Scientist: The target is the DUF2624 domain-containing protein from Caldibacillus debilis: MGFLENLIQMKLKTATGKDVMKISRAFELGINEAAAEKIAAYLRKNPVNILNHSDRLKLVKEISRIAGEQPAKKIYRILSELTR

The starting antibody Fv, numbered sequentially along each chain, is: VH: DVQLQESGPSLVKPSQTLSLTCSVTGDSGPNDVWSWIRKFPGNRLEYMGYVITKDNYGYNPSLKSRISITRDTSKNQYYLDLNSVTTEDTATYYCANTYQFYWGQGTLVTVSA VL: DIVLTQSPATLSVTPGNSVSLSCRASQSVKKWLHWYQQKSHESPRLLIKFASYLQSGIPSRFSGSGSGTDFTLSINSVETEDFGMYFCQQTFSFPPTFGGGTKLEIK

All structures and binding changes here are predicted by a computational model, not measured. What does light-chain F50N/F92E/F94S do?

Colleague: It ranks far worse than the starting design, our template, and has no reliable modelled complex. In the template, light-chain Phe50 rests against target Phe27 and Leu82, Phe92 against target Gly2, and Phe94 against target Phe3. Swapping three rings for polar groups probably strips away hydrophobic contact, though their shares can't be separated.

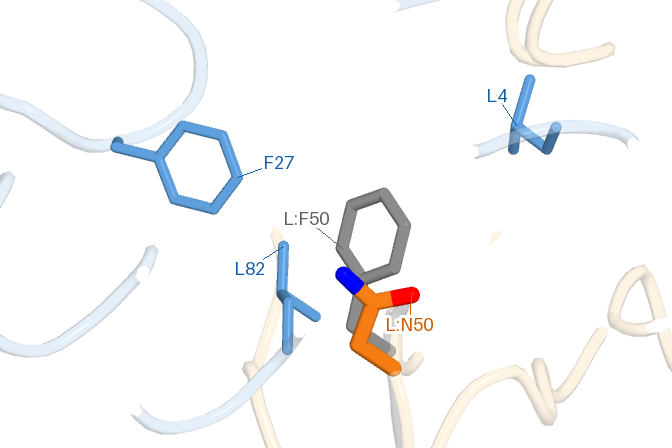
Light-chain F50N is overlaid on the template's pose near target Leu4, Phe27 and Leu82, with the old side chain gray, the new one orange and target residues blue. Dashes in these pictures mark polar contacts in a single prediction; the description keeps to bonds found in a majority of the models.

Scientist: And light-chain Y53R?

Colleague: Binding is predicted to be far weaker, with no dependable placement on the target. Tyr53, in CDR-L2, lies against target Phe27, Ile78 and Glu81 and hydrogen-bonds to that glutamate. Arginine could pair with the acid in principle, but it seems a poor substitute for a ring beside two hydrophobic residues.

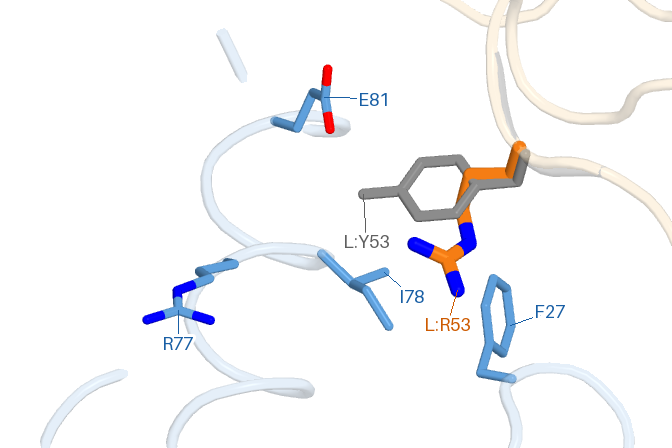
Light-chain Y53R is superimposed on the template's pose by target Phe27, Ile78 and Glu81.

Scientist: How about heavy-chain N31D/T98S with light-chain F50L?

Colleague: That scores about level with the template, which stays. Heavy-chain Asp31 trades asparagine's hydrogen bond to target Thr14 for a salt bridge to target Lys11, while Ser98 has no steady contact. Light-chain Leu50 still covers target Phe27 and Leu82. Elsewhere, heavy-chain Asp32 loses its own bridge to Lys11 and Tyr99 lets go of target Leu7, so gains and losses may cancel.

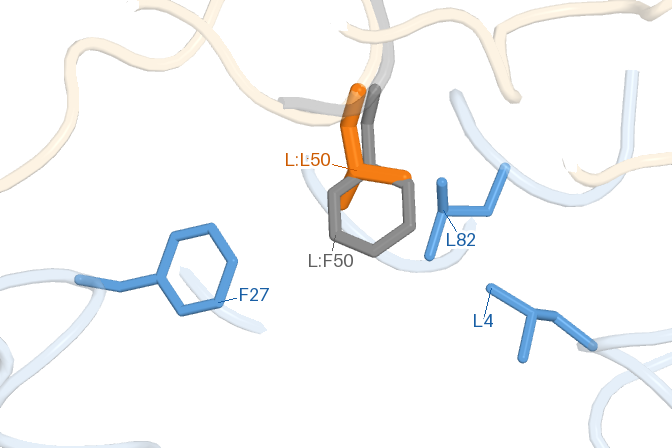
Light-chain F50L is shown with target Leu4, Phe27 and Leu82.

Scientist: What happens with heavy-chain Y99R?

Colleague: The mutant ranks far worse, and the model can't settle on a complex. Tyr99, in CDR-H3, lies along a target helix, touching Leu4, Leu7, Ile8 and Lys11 and hydrogen-bonding to the Leu7 backbone. Arginine would put a positive charge on a greasy surface beside a lysine, a likely mismatch.

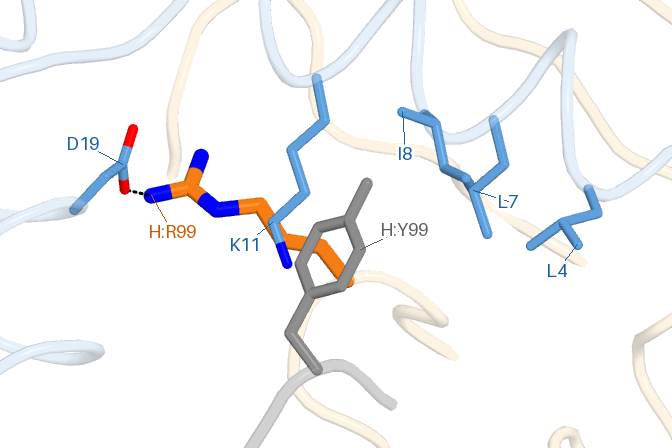
Heavy-chain Y99R appears among target Leu4, Leu7, Ile8 and Lys11.

Scientist: Light-chain F50W/T91W/F94L?

Colleague: It scores far below the template, without a trustworthy structure. Thr91, in CDR-L3, normally nestles against target Leu4, their backbones hydrogen-bonded. Tryptophans there and at 50 may crowd the interface, while leucine at 94 removes a ring from target Phe3. Any of these could be responsible.

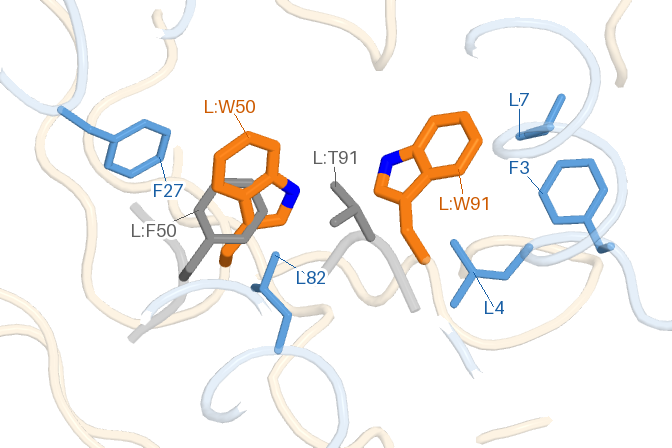
Light-chain F50W/T91W is drawn with target Phe3, Leu4, Phe27 and Leu82.

Scientist: What about heavy-chain Q100D with light-chain K30R/W32F?

Colleague: The modelled interface improves, and this becomes the template. Heavy-chain Gln100 simply leaned on target Lys22, whereas aspartate forms a salt bridge. In CDR-L1, Lys30 only grazed the target's C-terminus. Arg30, with its broad guanidinium group, bridges to target Glu5, hydrogen-bonds to the Leu82 backbone and contacts Thr83.

Light-chain Phe32 keeps target Leu4 and Glu5, giving up tryptophan's Ile8 contact and its hydrogen bond to Leu82, but now resting against that leucine. The new charge pairs plausibly help, though no mutation is isolated.

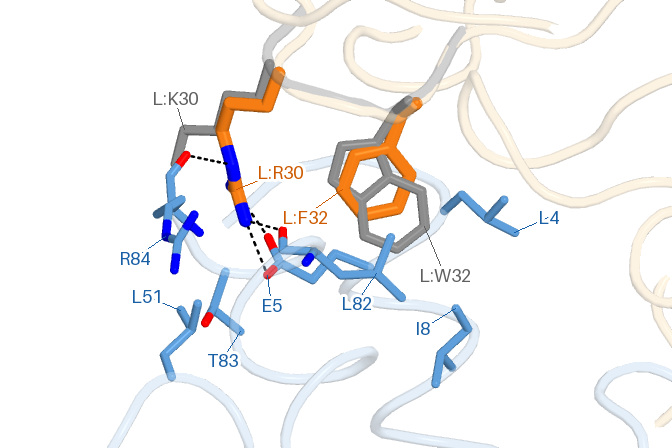
Light-chain K30R/W32F is shown with target Leu4, Glu5, Ile8, Leu82 and Thr83.

Scientist: From there, light-chain R30D/K49V/F94V?

Colleague: That is predicted to impair binding severely, and no credible complex emerges. Aspartate at 30 would face target Glu5 with a like charge. The valines also shorten framework Lys49, which reaches target Ala26 and Phe27, and Phe94, which meets target Phe3. Repulsion and lost packing may both contribute.

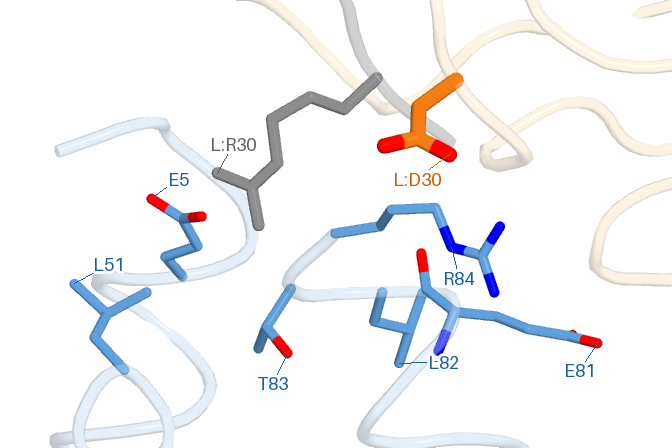
Light-chain R30D appears near target Glu5, Leu82 and Thr83.

Scientist: Heavy-chain D27E/Y99V with light-chain R30W/F94Y?

Colleague: It ranks far worse, with its position on the target uncertain. Heavy-chain Glu27 retains the charge that paired with target Lys18, and light-chain Tyr94 retains a ring. I suspect the other two more: heavy-chain Val99 lacks tyrosine's reach and hydroxyl, and light-chain Trp30 cannot salt-bridge to target Glu5.

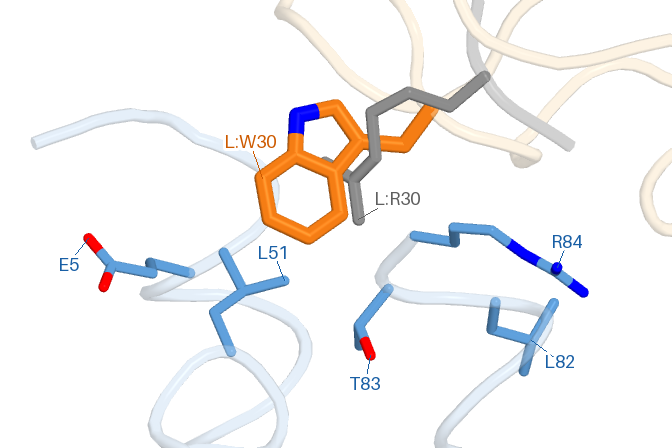
Light-chain R30W is drawn beside target Glu5, Leu82 and Thr83.

Scientist: How does light-chain R30I/F50G/F92Y fare?

Colleague: It falls far below the template, again with no convincing complex. Isoleucine can't make arginine's polar bonds, and glycine removes the side chain that contacts target Leu4, Phe27 and Leu82 in this template. Adding a hydroxyl at 92, beside target Gly2, looks milder, but its effect is unknown.

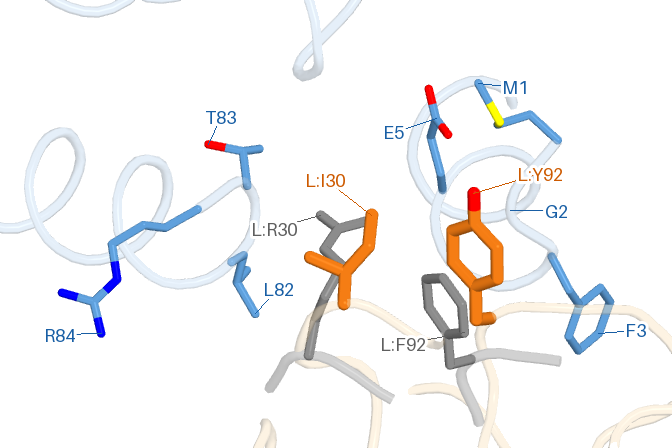
Light-chain R30I/F92Y is shown with target Gly2, Phe3, Glu5 and Leu82.

Scientist: And heavy-chain G29S/N31T/F101G?

Colleague: The modelled interface deteriorates sharply. In CDR-H1, Ser29 brushes target Asp19, and Thr31 hydrogen-bonds to target Lys11 while still touching Thr14. But heavy-chain Tyr99 loses its hold on target Leu7, and light-chain Lys49 leaves target Phe27. Heavy-chain Phe101 itself only skimmed target Leu4, so it may serve to brace CDR-H3, which flexible glycine would do poorly.

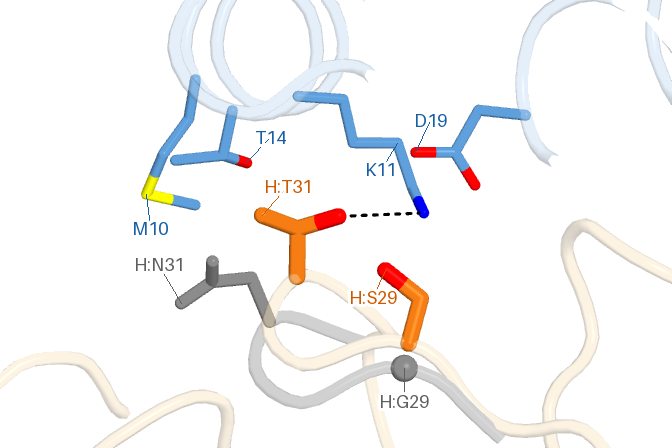
Heavy-chain G29S/N31T appears with target Lys11, Thr14 and Asp19.

Scientist: What of heavy-chain Y50F/Y99V with light-chain F50Y/Y53L?

Colleague: This mutant is predicted to bind far more weakly. Heavy-chain Phe50 keeps target Phe3, but Val99 loses target Ile8 and the hydrogen bond to Leu7. Light-chain Tyr50 no longer meets target Phe27, and Leu53 hardly reaches it, dropping Ile78 and Glu81 too. Heavy-chain Asp100 also loses its salt bridge. A new one between heavy-chain Asp27 and target Arg25 apparently can't compensate.

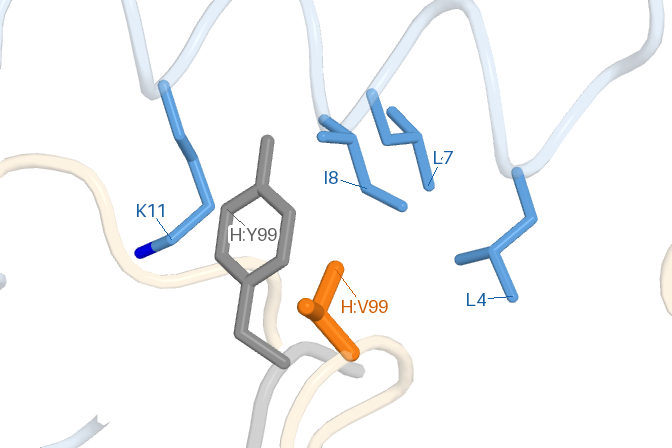
Heavy-chain Y99V is drawn against target Leu4, Leu7, Ile8 and Lys11.

Scientist: Light-chain Y53W on its own?

Colleague: It ranks worse. Tryptophan preserves the contacts with target Phe27 and Ile78 and adds Arg77, but the hydrogen bond to Glu81 disappears, and light-chain Arg30 slips off target Thr83. It costs less than arginine did in the earlier template, suggesting that a ring matters here and tyrosine's hydroxyl adds to it.

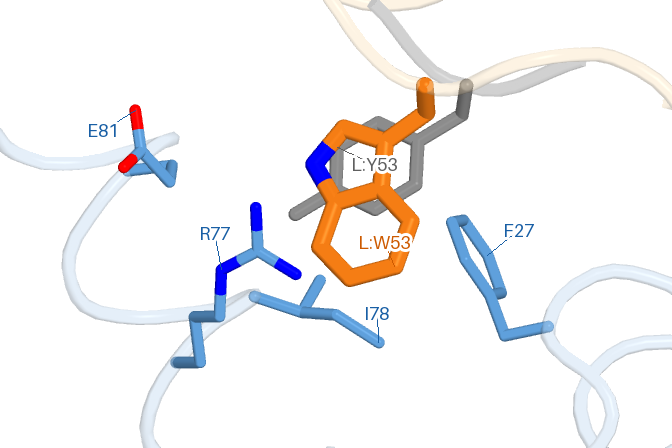
Light-chain Y53W is shown with target Phe27, Arg77, Ile78 and Glu81.

Scientist: Heavy-chain D55E/D100Q with light-chain F32W?

Colleague: That scores below the template. Heavy-chain Gln100 touches target Lys22 without the salt bridge, and light-chain Trp32 exchanges target Leu82 for Ile8. Neither acid at heavy-chain 55 has a lasting contact. So one or both of the reverted residues probably contributed to the earlier gain.

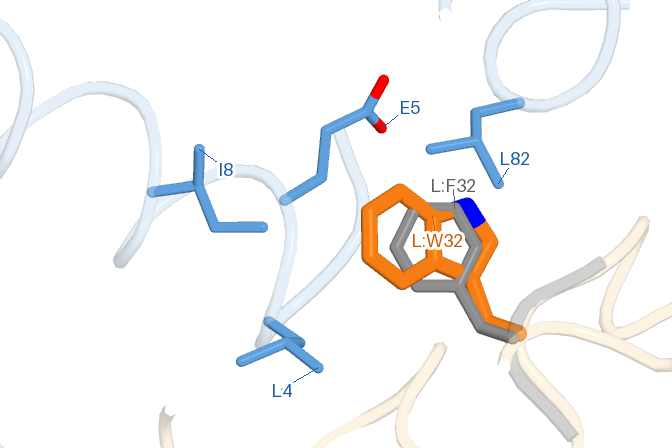
Light-chain F32W appears near target Leu4, Glu5, Ile8 and Leu82.

Scientist: What does light-chain S93H do?

Colleague: It is predicted to improve binding, and the template now carries it. Serine and histidine at this CDR-L3 position both make only glancing contact with target Phe3, so the contacts don't explain the gain.

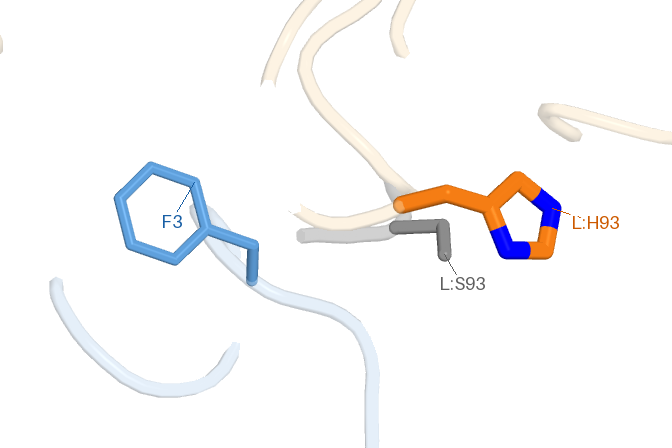
Light-chain S93H is drawn beside target Phe3.

Scientist: Then heavy-chain T98V with light-chain R30L/Y53V?

Colleague: The mutant ranks far worse. Heavy-chain 98 stays marginal, but light-chain Leu30 loses all of arginine's contacts, and Val53 retains only target Phe27. Light-chain Lys31 and Phe50 pick up some packing, which seems too little to replace the polar bonds to target Glu5, Glu81 and the Leu82 backbone.

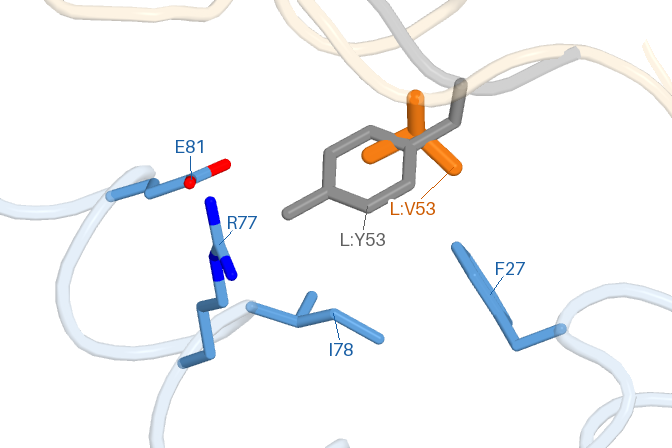
Light-chain Y53V is shown with target Phe27, Ile78 and Glu81.

Scientist: And light-chain F32P?

Colleague: Predicted binding is far weaker. Proline touches target Leu4 and Leu82 but loses Glu5. Nearby, light-chain Thr91 comes away from Leu4, and Arg30 shifts from target Thr83 to Arg84. Proline's constrained backbone and smaller surface may disturb both CDR-L1 and its neighbor.

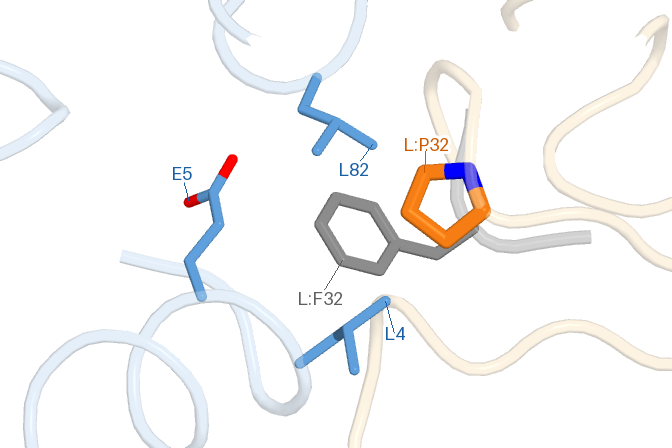
Light-chain F32P appears with target Leu4, Glu5 and Leu82.

Scientist: How about heavy-chain G29S/N31D/Y50W/D100E?

Colleague: It ranks better and takes over as the template. Ser29 hydrogen-bonds to target Lys11, which glycine left untouched. Asp31 adds a salt bridge to the same lysine and keeps the Thr14 hydrogen bond, despite lying near target Asp19. Trp50, in CDR-H2, extends from target Phe3 onto Leu7, and the longer Glu100 lies against target Lys22 as well as bridging to it.

Each looks useful, but none can take the credit. G29S and N31D both appeared earlier in mutants that didn't improve.

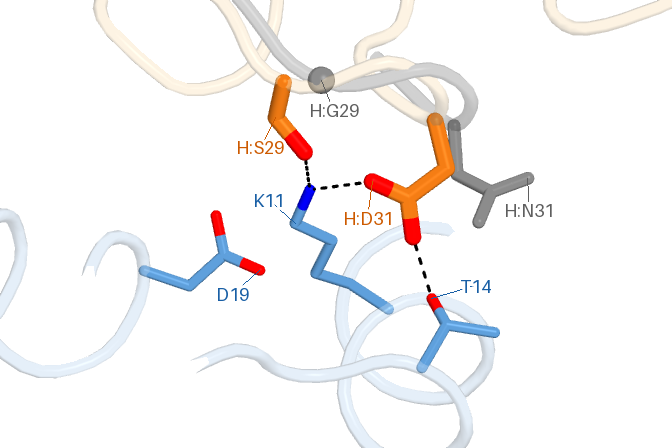
Heavy-chain G29S/N31D is drawn with target Lys11, Thr14 and Asp19.

Scientist: Heavy-chain D31W/N56L with light-chain F50Y/T91M?

Colleague: It scores far below the template, and no reliable structure results. Heavy-chain Trp31 removes a charge partner for target Lys11, while position 56 had scarcely reached target Met10. Light-chain Tyr50 brings a hydroxyl to a hydrophobic patch, and Met91 may crowd target Leu4. The cause remains unresolved.

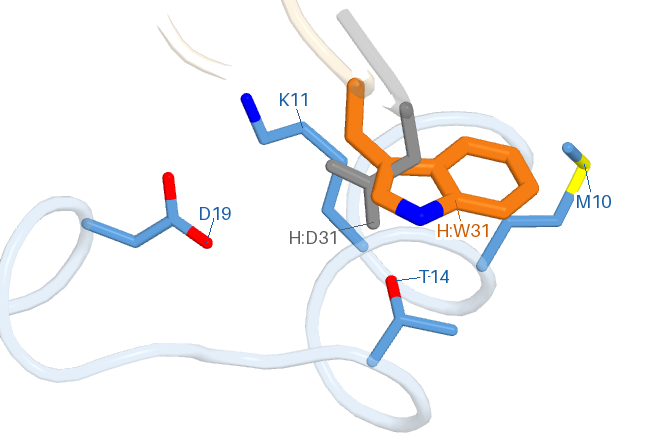
Heavy-chain D31W is shown near target Met10, Lys11, Thr14 and Asp19.

Scientist: Which design comes out best overall?

Colleague: The template with heavy-chain G29S/N31D/Y50W/Q100E and light-chain K30R/W32F/S93H, relative to the start. It ranks far better than the starting design, and its interface is confidently predicted. Its sequence is: VH: DVQLQESGPSLVKPSQTLSLTCSVTGDSSPDDVWSWIRKFPGNRLEYMGWVITKDNYGYNPSLKSRISITRDTSKNQYYLDLNSVTTEDTATYYCANTYEFYWGQGTLVTVSA VL: DIVLTQSPATLSVTPGNSVSLSCRASQSVRKFLHWYQQKSHESPRLLIKFASYLQSGIPSRFSGSGSGTDFTLSINSVETEDFGMYFCQQTFHFPPTFGGGTKLEIK

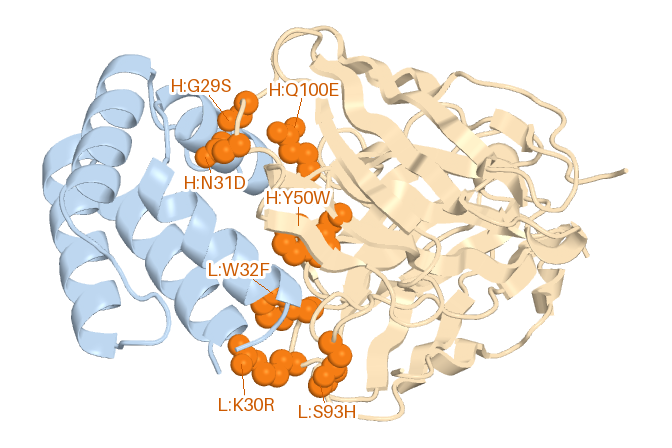
The whole final complex shows the target in pale blue and the binder in pale orange, with side chains that differ from the start as orange spheres.

Scientist: So what does this target want from a binder?

Colleague: The predictions favor aromatic cover for its hydrophobic helix faces. Heavy-chain Tyr99 spans target Leu4, Leu7 and Ile8, while heavy-chain Trp50 and light-chain Phe94 meet Phe3, and light-chain Phe32 meets Leu4. Light-chain Phe50 and Tyr53 cover target Phe27, with the tyrosine also bonding to Glu81.

Around that core they favor complementary charges: acids at heavy-chain 27, 31, 32 and 100 for target Lys18, Lys11 and Lys22, and light-chain Arg30 for target Glu5. Light-chain His93 is preferred too, for unclear reasons.

Single mutations argue against arginine at heavy-chain 99, arginine or tryptophan at light-chain 53, and proline at light-chain 32. Less certainly, since the evidence comes from combinations, avoid bulk at light-chain 91, acidic or hydrophobic residues at light-chain 30, and glycine at heavy-chain 101 or light-chain 50.